The starting design was a helical minibinder of 81 residues, modelled with its second and third helices lying against a bacterial DUF2384 domain-containing protein. Every structure and every statement about binding here came from prediction, not measurement.

Target sequence: MLSKAVVRAAALLGLTQRQLAEILGVSEPTASRLVAGTYVLTPARAKEWELALLFVRLFRSLDAIWGREESARKWLRSPNTALHAAPVELIGSIQGLVRVVGYLDSARGRL

Starting design: SSLREELEAAEDLDEAEDIVAAYFLYNSPIEGLSRYSRRLYEAFQRGDTEELAETLREGAIGASEEDIELIVEAVRRIRAQ

Structure prediction before any mutation:
């Protein structure tokens, strides 16, 4: 359910395996296995499941707003005045990921 | 692409599951995300399209009955292959 969506989102956003590991709260070897298709996210591992849900929601929100890989990648790396940082600097923690997802949820409501 | 176009292009349950998960994640409030995603995952594992539809009605607040019908029809179509 979630595993391929996570891998696709990370690739489309140009994130490294180290960045993906940080976002999901997993080790780099686990992120590598996830990308290779030899590790599967399940609800039984609730922490990484919840972070993966938020990460895929982030991607879906960017896709809905911009529709283009280039634009989503650029937005993620550009300083955002409302967030006081580039979003890519924030999504490596649960607090930052929630802030960015919440920001995008609000932006979608105005579109 | 529209939801209809994505679902029509899906060739297996894995692709359909990914499309439905993306739809759910776009339309679900953060508060219920963990609970409803678990139900959705389990419904897919069992092939329970009635539970799938009910989970979307409860957990995907912006979801229309039309979209839910498209999802159920696609999952049933693919399972019949």
């Amino acid at each position: 359910m979630l595993s391929k969506a996570v891998v696709r989102a990370a690739a489309l956003l140009g994130l490294t395996q180290r960045q993906l590991a940080e976002i999901l709260g997993v080790s780099e070897p686990t992120a590598s296995r996830l990308v290779a298709g030899t590790y599967v996210l399940t609800p039984a591992r609730a922490k990484e499941w919840e972070l993966a849900l938020l990460f895929v929601r982030l991607f879906r929100s960017l896709d809905a707003i911009w529709g283009r890989e280039e634009s989503a990648r650029k937005w993620l790396r550009s300083p955002n005045t409302a967030l006081h940082a580039a979003p890519v600097e924030l999504i490596g923690s649960i607090q930052g990921l929630v802030r960015v997802v919440g920001y995008l949820d609000s932006a979608r409501g105005r579109l | 692409s529209s939801l209809r176009e994505e679902l029509e292009a899906a060739e297996d349950l894995d692709e359909a599951e990914d499309i439905v998960a993306a739809y759910f994640l776009y339309n679900s409030p953060i508060e219920g995300l963990s609970r409803y995603s678990r139900r959705l995952y389990e419904a897919f594992q069992r092939g329970d399209t009635e539970e799938l539809a009910e989970t979307l009605r409860e957990g995907a607040i912006g979801a229309s009955e039309e979209d839910i019908e498209l999802i159920v029809e696609a999952v049933r179509r693919i399972r019949a292959q």

Along the binder's second helix, Asp14 and Asp18 formed salt bridges with target Lys4, Leu25 rested against target Leu53 and Val56, and Tyr26 lay against target Ala64 and Arg108. In the following loop, Ser28 made a backbone hydrogen bond to target Arg57. The third helix ran from Ile30, beside target Val101, to Tyr41, among target Met1, Pro43 and Trp49. Each mutant was built from and compared with the reference, meaning the best design up to that point.

## Mutant 1: position 14

The first substitution put glutamate in place of binder Asp14, which paired with target Lys4. The predicted effect was positive, and this mutant became the reference. Glu14 kept the salt bridge and also packed against the lysine, although binder Asp18 lost its own bridge to it. The extra methylene probably let the acid lie more closely along the lysine side chain.

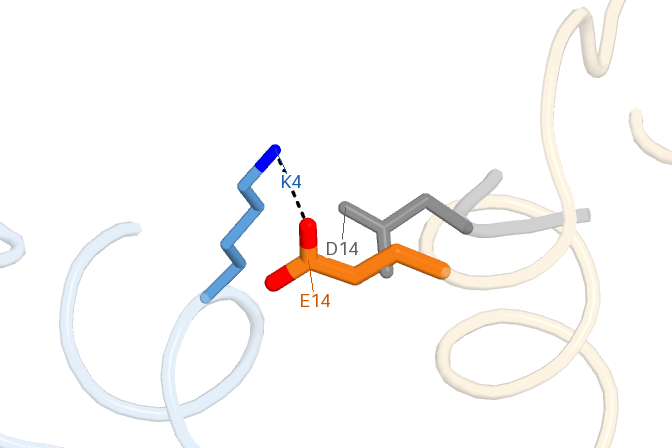
Binder Asp14 (old side chain, gray) and Glu14 (new, orange) are shown beside target Lys4 (blue). Throughout, dashed lines are the polar contacts of just the one model drawn; the text goes by what most predictions agree on, which may be fewer bonds.

## Mutant 2: position 18

Glutamate was next tried in place of binder Asp18, which now only grazed target Met1, Leu2, Lys4 and Ala5. This mutant underperformed in silico and was set aside. Glu18 retained just a glancing contact with Lys4, and binder Ser37 stopped packing against target Trp49. The longer acid may have nudged the binder without offering a useful contact in return.

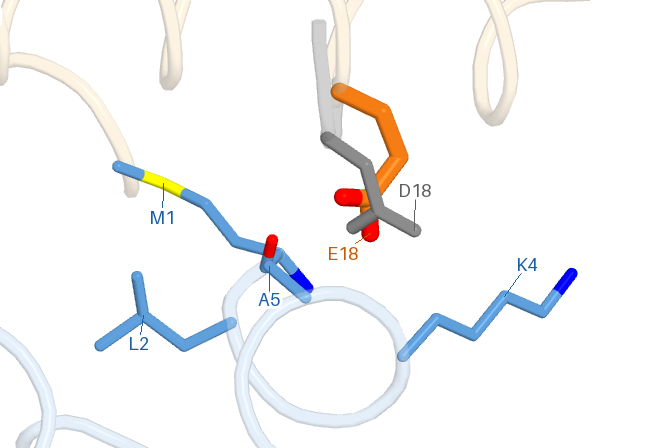
Glutamate in place of binder Asp18 appears with target Met1, Leu2, Lys4 and Ala5.

## Mutant 3: position 41

This mutant carried valine in place of Tyr41, the binder residue nestled among target Met1, Pro43 and Trp49. The predicted effect was negative, so tyrosine stayed. Valine reached the same partners, but contacts shifted elsewhere: among other changes, binder Asp18 regained its bridge to target Lys4, while binder Leu25 came away from target Leu53. Bringing a short side chain up to this patch may have compromised the fit further along.

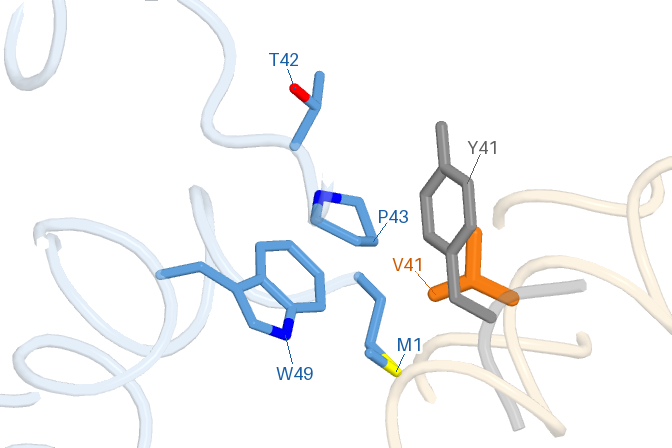
Target Met1, Thr42, Pro43 and Trp49 are drawn around valine in place of binder Tyr41.

## Mutant 4: position 29

In the binder's loop, glutamine went in place of Pro29, which only brushed target Arg57. The mutant underperformed the reference by a wide margin in silico, and it could not be placed on the target with confidence. So light a contact does not explain the loss. Proline restricts backbone rotation, and it may have held the loop in a shape that aligned the flanking helices.

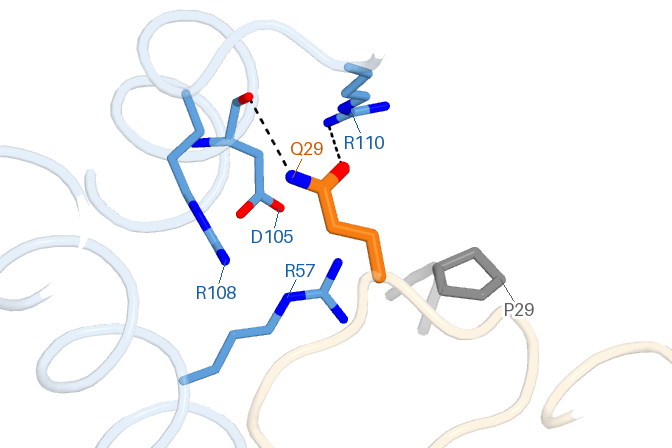
Glutamine in place of binder Pro29 is shown with target Arg57, Asp105, Arg108 and Arg110.

## Mutant 5: position 29

Glycine was then put in place of the same binder proline, at the edge of target Arg57. Its predicted effect was strongly negative, and Pro29 was retained. No reliable binding arrangement emerged. Glycine and glutamine differ greatly in size but both loosen the backbone relative to proline, which supports the idea that rigidity mattered here.

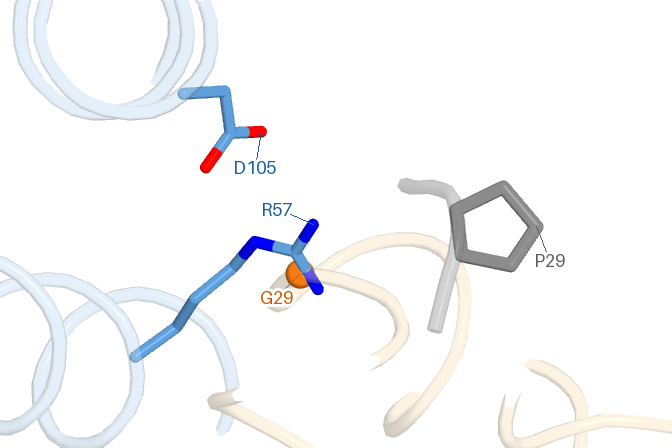
The mutant with glycine in place of binder Pro29 is overlaid on the reference pose, beside target Arg57 and Asp105.

## Mutant 6: position 33

Tyrosine in place of binder Leu33 altered a third-helix residue in light contact with target Leu53, Leu54 and Arg57. In silico the mutant underperformed badly, and it was dropped. Its position on the target was uncertain, leaving no new contacts to interpret. Plausibly, a large ring with a polar tip could not fit where leucine had sat.

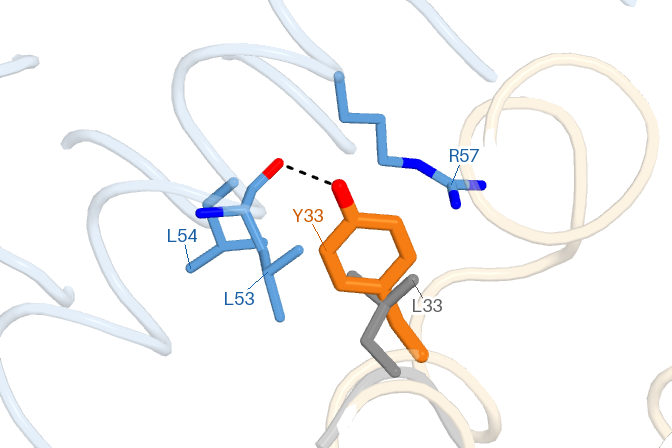
Tyrosine in place of binder Leu33 is drawn near target Leu53, Leu54 and Arg57.

## Mutant 7: position 30

Binder Ile30 packed against target Arg57 and Val101, and this mutant had glutamine in its place. A large negative effect was predicted, so the reference stood. The modelling gave no dependable complex. Isoleucine suits both valine and the aliphatic stem of arginine, whereas an amide there would probably have shed water without finding good hydrogen-bond partners.

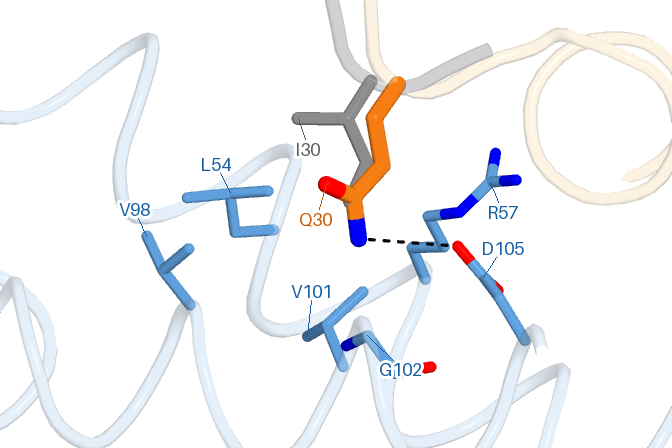
Glutamine in place of binder Ile30 is shown with target Leu54, Arg57, Val98, Val101, Gly102 and Asp105.

## Mutant 8: position 41

Leucine was tried in place of binder Tyr41, against target Met1, Pro43 and Trp49. The mutant underperformed in silico and was not kept. The binder adopted a different pose, in which Leu41 merely skimmed target Arg108. Together with the valine result, this suggested that hydrophobicity alone was insufficient and that the patch favored tyrosine's broad ring.

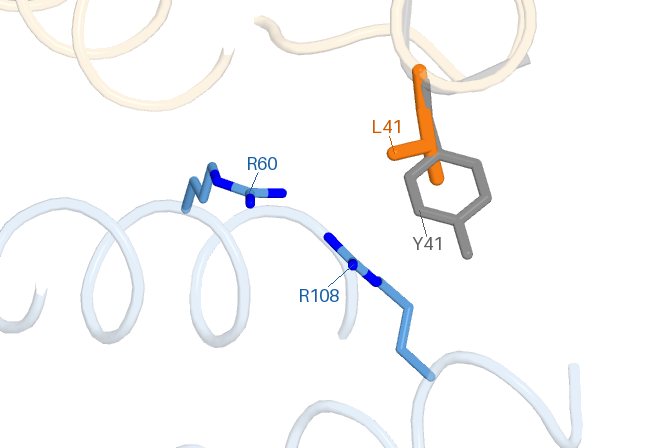
Leucine in place of binder Tyr41 appears with target Arg60 and Arg108, with the reference binder overlaid on the new pose.

## Mutant 9: position 25

Methionine went in place of binder Leu25, which lay against target Leu53, Val56 and Arg57 and made a backbone hydrogen bond to that arginine. The predicted effect was negative, leaving the reference unchanged. Met25 preserved the hydrogen bond but packed only against Leu53. A slender, flexible chain probably filled this hydrophobic surface less well than a branched one.

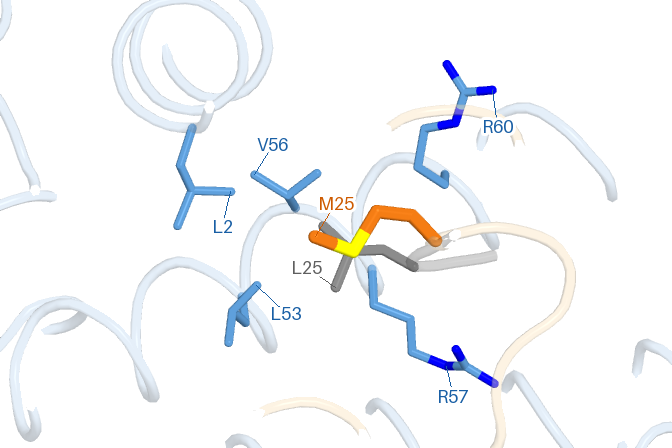
Target Leu2, Leu53, Val56, Arg57 and Arg60 accompany methionine in place of binder Leu25.

## Mutant 10: position 26

The substitution here was tryptophan in place of binder Tyr26, which contacted target Arg60, Ser61, Ala64 and Arg108, with a backbone hydrogen bond to Arg108. This mutant underperformed in silico and was discarded. Trp26 still met Arg60 and Ala64 but lost Ser61 and Arg108, and its backbone bond moved to target Arg110. Binder Ala22 also lost its packing against Arg60. The bulkier ring may have been awkward to accommodate among the arginines.

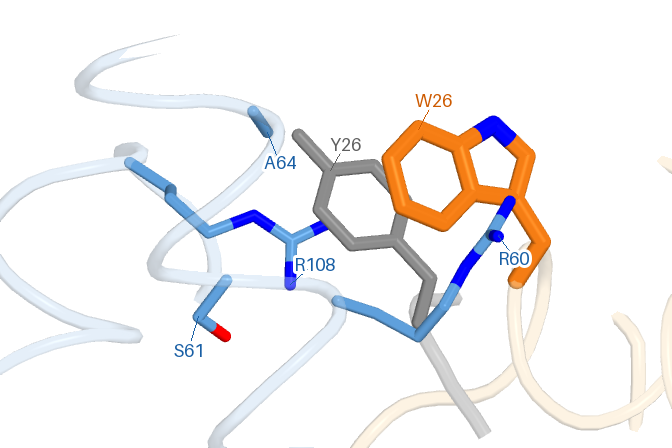
Tryptophan in place of binder Tyr26 is shown among target Arg60, Ser61, Ala64 and Arg108.

## Mutant 11: position 25

Isoleucine was put in place of binder Leu25, the residue resting on target Leu53, Val56 and Arg57. The mutant outperformed the reference by a wide margin in silico and replaced it, carrying Glu14 and Ile25 forward. Ile25 had the same partners and the same backbone hydrogen bond to Arg57, so the contacts alone do not explain the gain. Branching nearer the backbone may have given a snugger fit, consistent with the poorer showing of unbranched methionine.

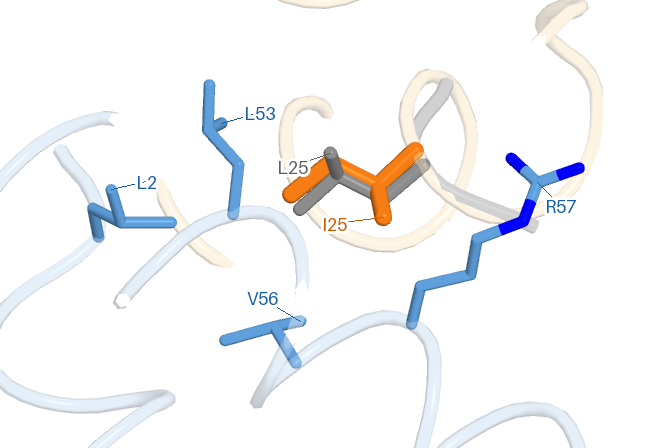
Isoleucine in place of binder Leu25 is drawn with target Leu2, Leu53, Val56 and Arg57.

## Mutant 12: position 28

Glycine in place of binder Ser28 changed the loop residue that made a backbone hydrogen bond to target Arg57. The predicted effect was large and negative, and serine stayed. No trustworthy placement of the binder was found. Glycine can form the same backbone bond, so the likelier cause was added flexibility that unsettled the loop.

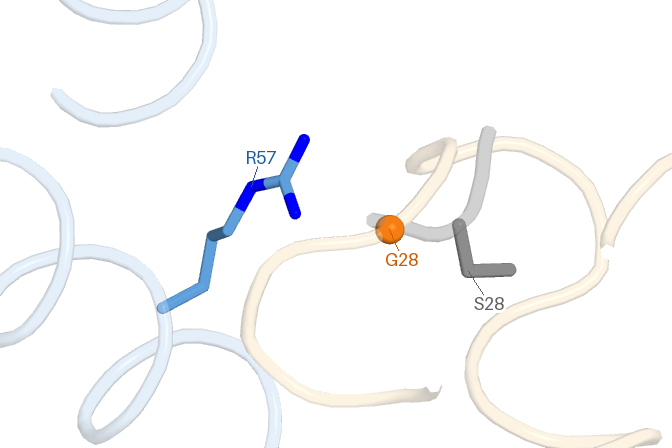
Glycine in place of binder Ser28 appears beside target Arg57.

## Mutant 13: position 26

Aspartate went in place of binder Tyr26, which in this reference packed against target Arg60, Ala64 and Arg108 and hydrogen-bonded to Arg108. A strongly positive effect was predicted, and Asp26 joined Glu14 and Ile25 in the reference. The aspartate lay against Arg60, formed a salt bridge with it and made a backbone hydrogen bond to target Arg110. Binder Asp18 also recovered its bridge to target Lys4. A compact negative charge probably complemented this arginine-rich surface better than either aromatic ring had.

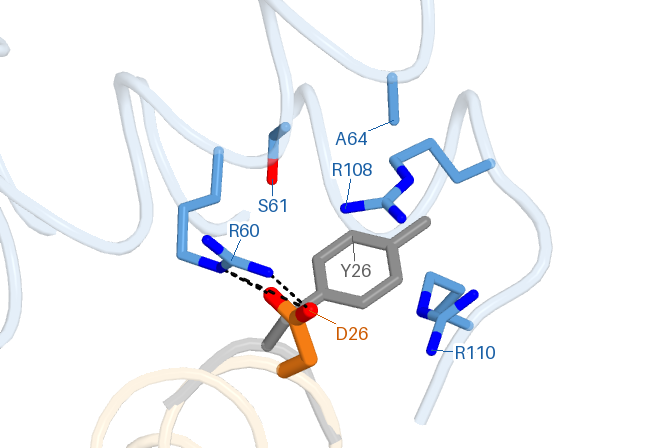
Aspartate in place of binder Tyr26 is shown with target Arg60, Ser61, Ala64, Arg108 and Arg110.

## Mutant 14: position 22

Binder Ala22 sat against target Arg60, and valine was tried in its place. The predicted effect was neutral, so alanine remained. Val22 kept the Arg60 contact, while binder Asp26 gained a salt bridge to target Arg108 and binder Asp18 lost its bridge to target Lys4. Those changes may have roughly cancelled.

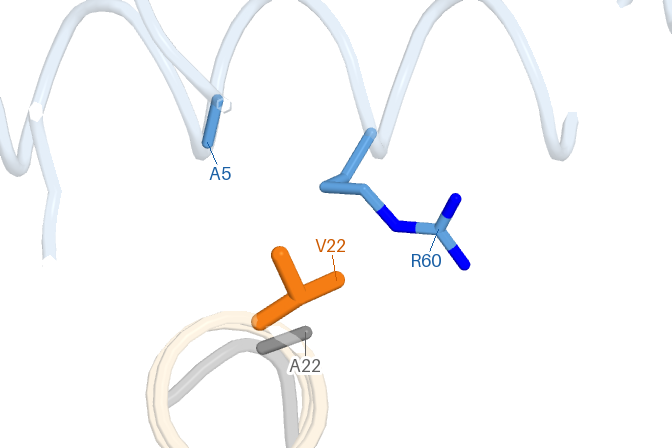
Target Ala5 and Arg60 are drawn beside valine in place of binder Ala22.

## Mutant 15: position 26

Glutamine was put in place of binder Asp26, which bridged to target Arg60 and made a backbone hydrogen bond to target Arg110. In silico this mutant underperformed, and aspartate was kept. Gln26 still touched and hydrogen-bonded to Arg60, but the salt bridge and the Arg110 bond disappeared. Binder Asp18 also lost its bridge to target Lys4, and binder Leu33 its packing against target Leu53. The comparison suggested that charge mattered here beyond simple polarity, although glutamine is also longer.

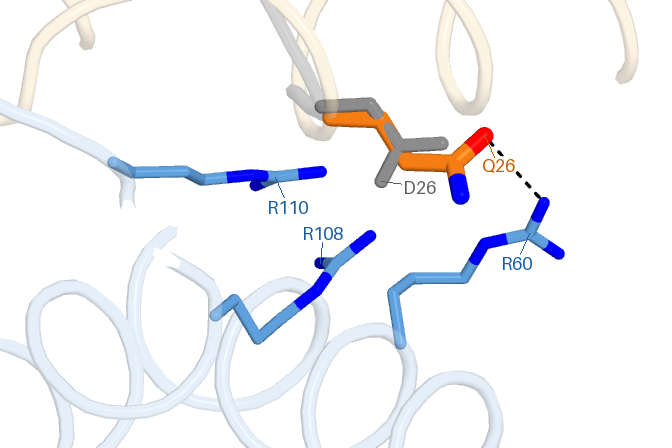
Glutamine in place of binder Asp26 appears among target Arg60, Arg108 and Arg110.

## Mutant 16: position 18

Glutamate in place of binder Asp18 came up again, now in a reference where the aspartate formed a salt bridge with target Lys4. The mutant performed about the same in silico and was not adopted. Glu18 packed against the lysine without bridging to it, perhaps an even trade. The same substitution had been unfavorable earlier, showing that a predicted effect can depend on the surrounding design.

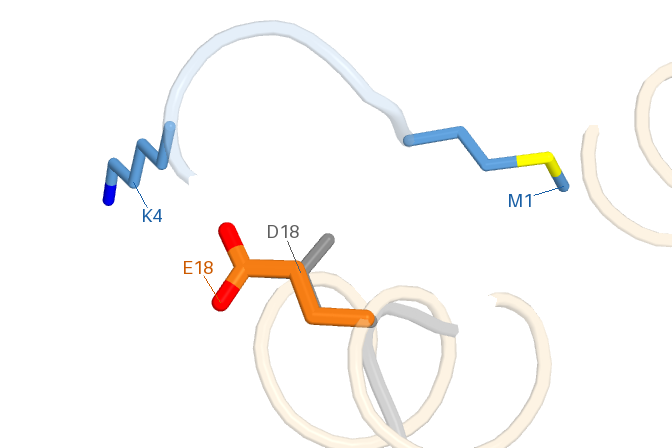
Glutamate in place of binder Asp18 is shown with target Met1 and Lys4.

## Mutant 17: position 41

Arginine in place of binder Tyr41 introduced a positive charge at the patch formed by target Met1, Pro43 and Trp49. The mutant underperformed heavily in silico, and tyrosine was retained. The binder sat differently, with Arg41 pressed against the like charge of target Arg108. Losing the aromatic ring probably weakened the original arrangement, as with valine and leucine, and repulsion may have made the alternative especially poor.

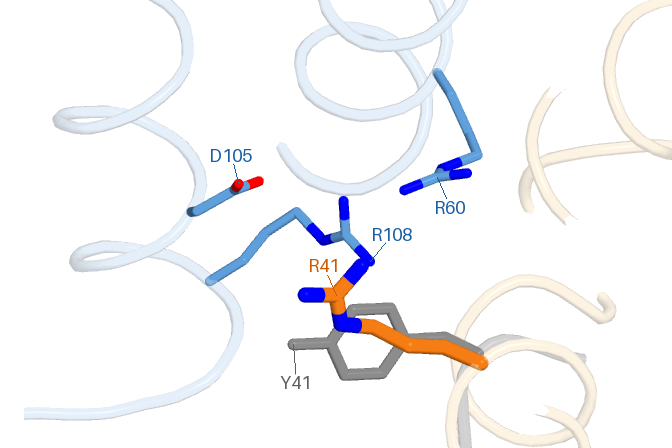
Arginine in place of binder Tyr41 is drawn with target Arg60, Asp105 and Arg108, with the reference binder superimposed on the new pose.

## Mutant 18: position 27

At the end of the binder's second helix, tyrosine went in place of Asn27, which had only a faint contact with target Arg110. The predicted effect was strongly negative, so asparagine stayed. Tyr27 packed against Arg110 and binder Ala22 gained a backbone hydrogen bond to target Arg60, but binder Ser37 lost its hydrogen bond to target Trp49. The ring may have shifted the binder, though these changes hardly account for so large a drop.

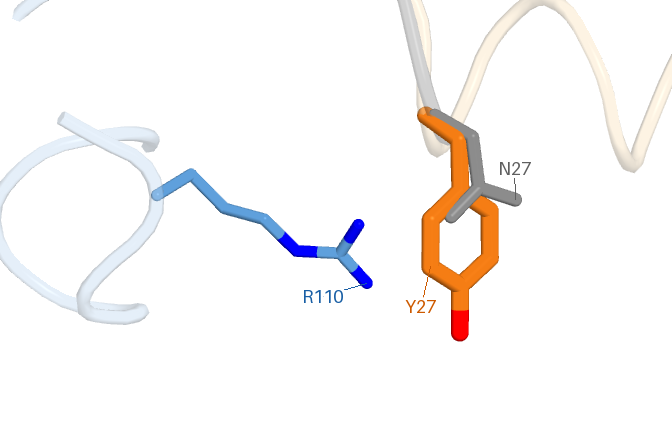
Tyrosine in place of binder Asn27 is shown next to target Arg110.

## Mutant 19: position 34

Alanine was tried in place of binder Ser34, which rested against target Glu50. Essentially no change was predicted, and the reference stood. Ala34 maintained that contact, while binder Ile30 stopped packing against target Arg57. The serine hydroxyl apparently contributed little, since either small side chain served.

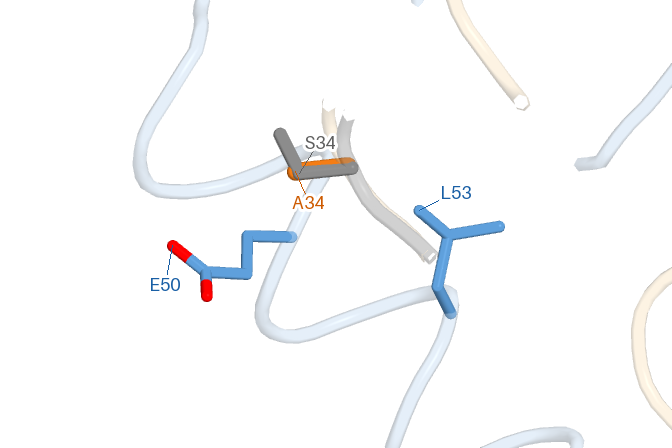
Alanine in place of binder Ser34 appears with target Glu50 and Leu53.

## The resulting design and the target's preferences

The best design overall was mutant 13, with glutamate in place of Asp14, isoleucine in place of Leu25 and aspartate in place of Tyr26. It far outperformed the starting design in silico, and its interface was predicted with confidence.

Final design: SSLREELEAAEDLEEAEDIVAAYFIDNSPIEGLSRYSRRLYEAFQRGDTEELAETLREGAIGASEEDIELIVEAVRRIRAQ

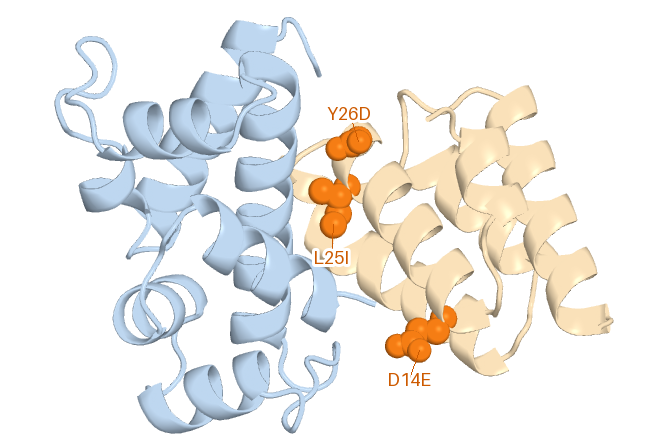
The whole final complex is shown with the target in pale blue, the binder in pale orange and the side chains that differ from the start as orange spheres.

The predictions favored a closely fitted hydrophobic center. At binder position 25, isoleucine suited target Leu53, Val56 and Arg57 better than leucine, and leucine better than methionine. Binder Ile30 against target Val101 and Leu33 against target Leu53 were strongly preferred to the polar or bulky replacements tried. At binder position 41, tyrosine outperformed every alternative tested for the target's Met1, Pro43 and Trp49 patch.

Around that center, the predictions favored acids facing the target's basic residues: glutamate at binder position 14 for Lys4 and, above all, aspartate at position 26 for Arg60. Binder positions 22 and 34 tolerated modest changes, while lengthening Asp18 brought no benefit. The substitutions to avoid were those that replaced the binder's loop residues Ser28 and Pro29, put a large ring at position 27 or 33, made position 30 polar, or removed the ring at position 41. Pro29 and Asn27 scarcely met the target, so even a residue with little direct contact could matter greatly to predicted binding.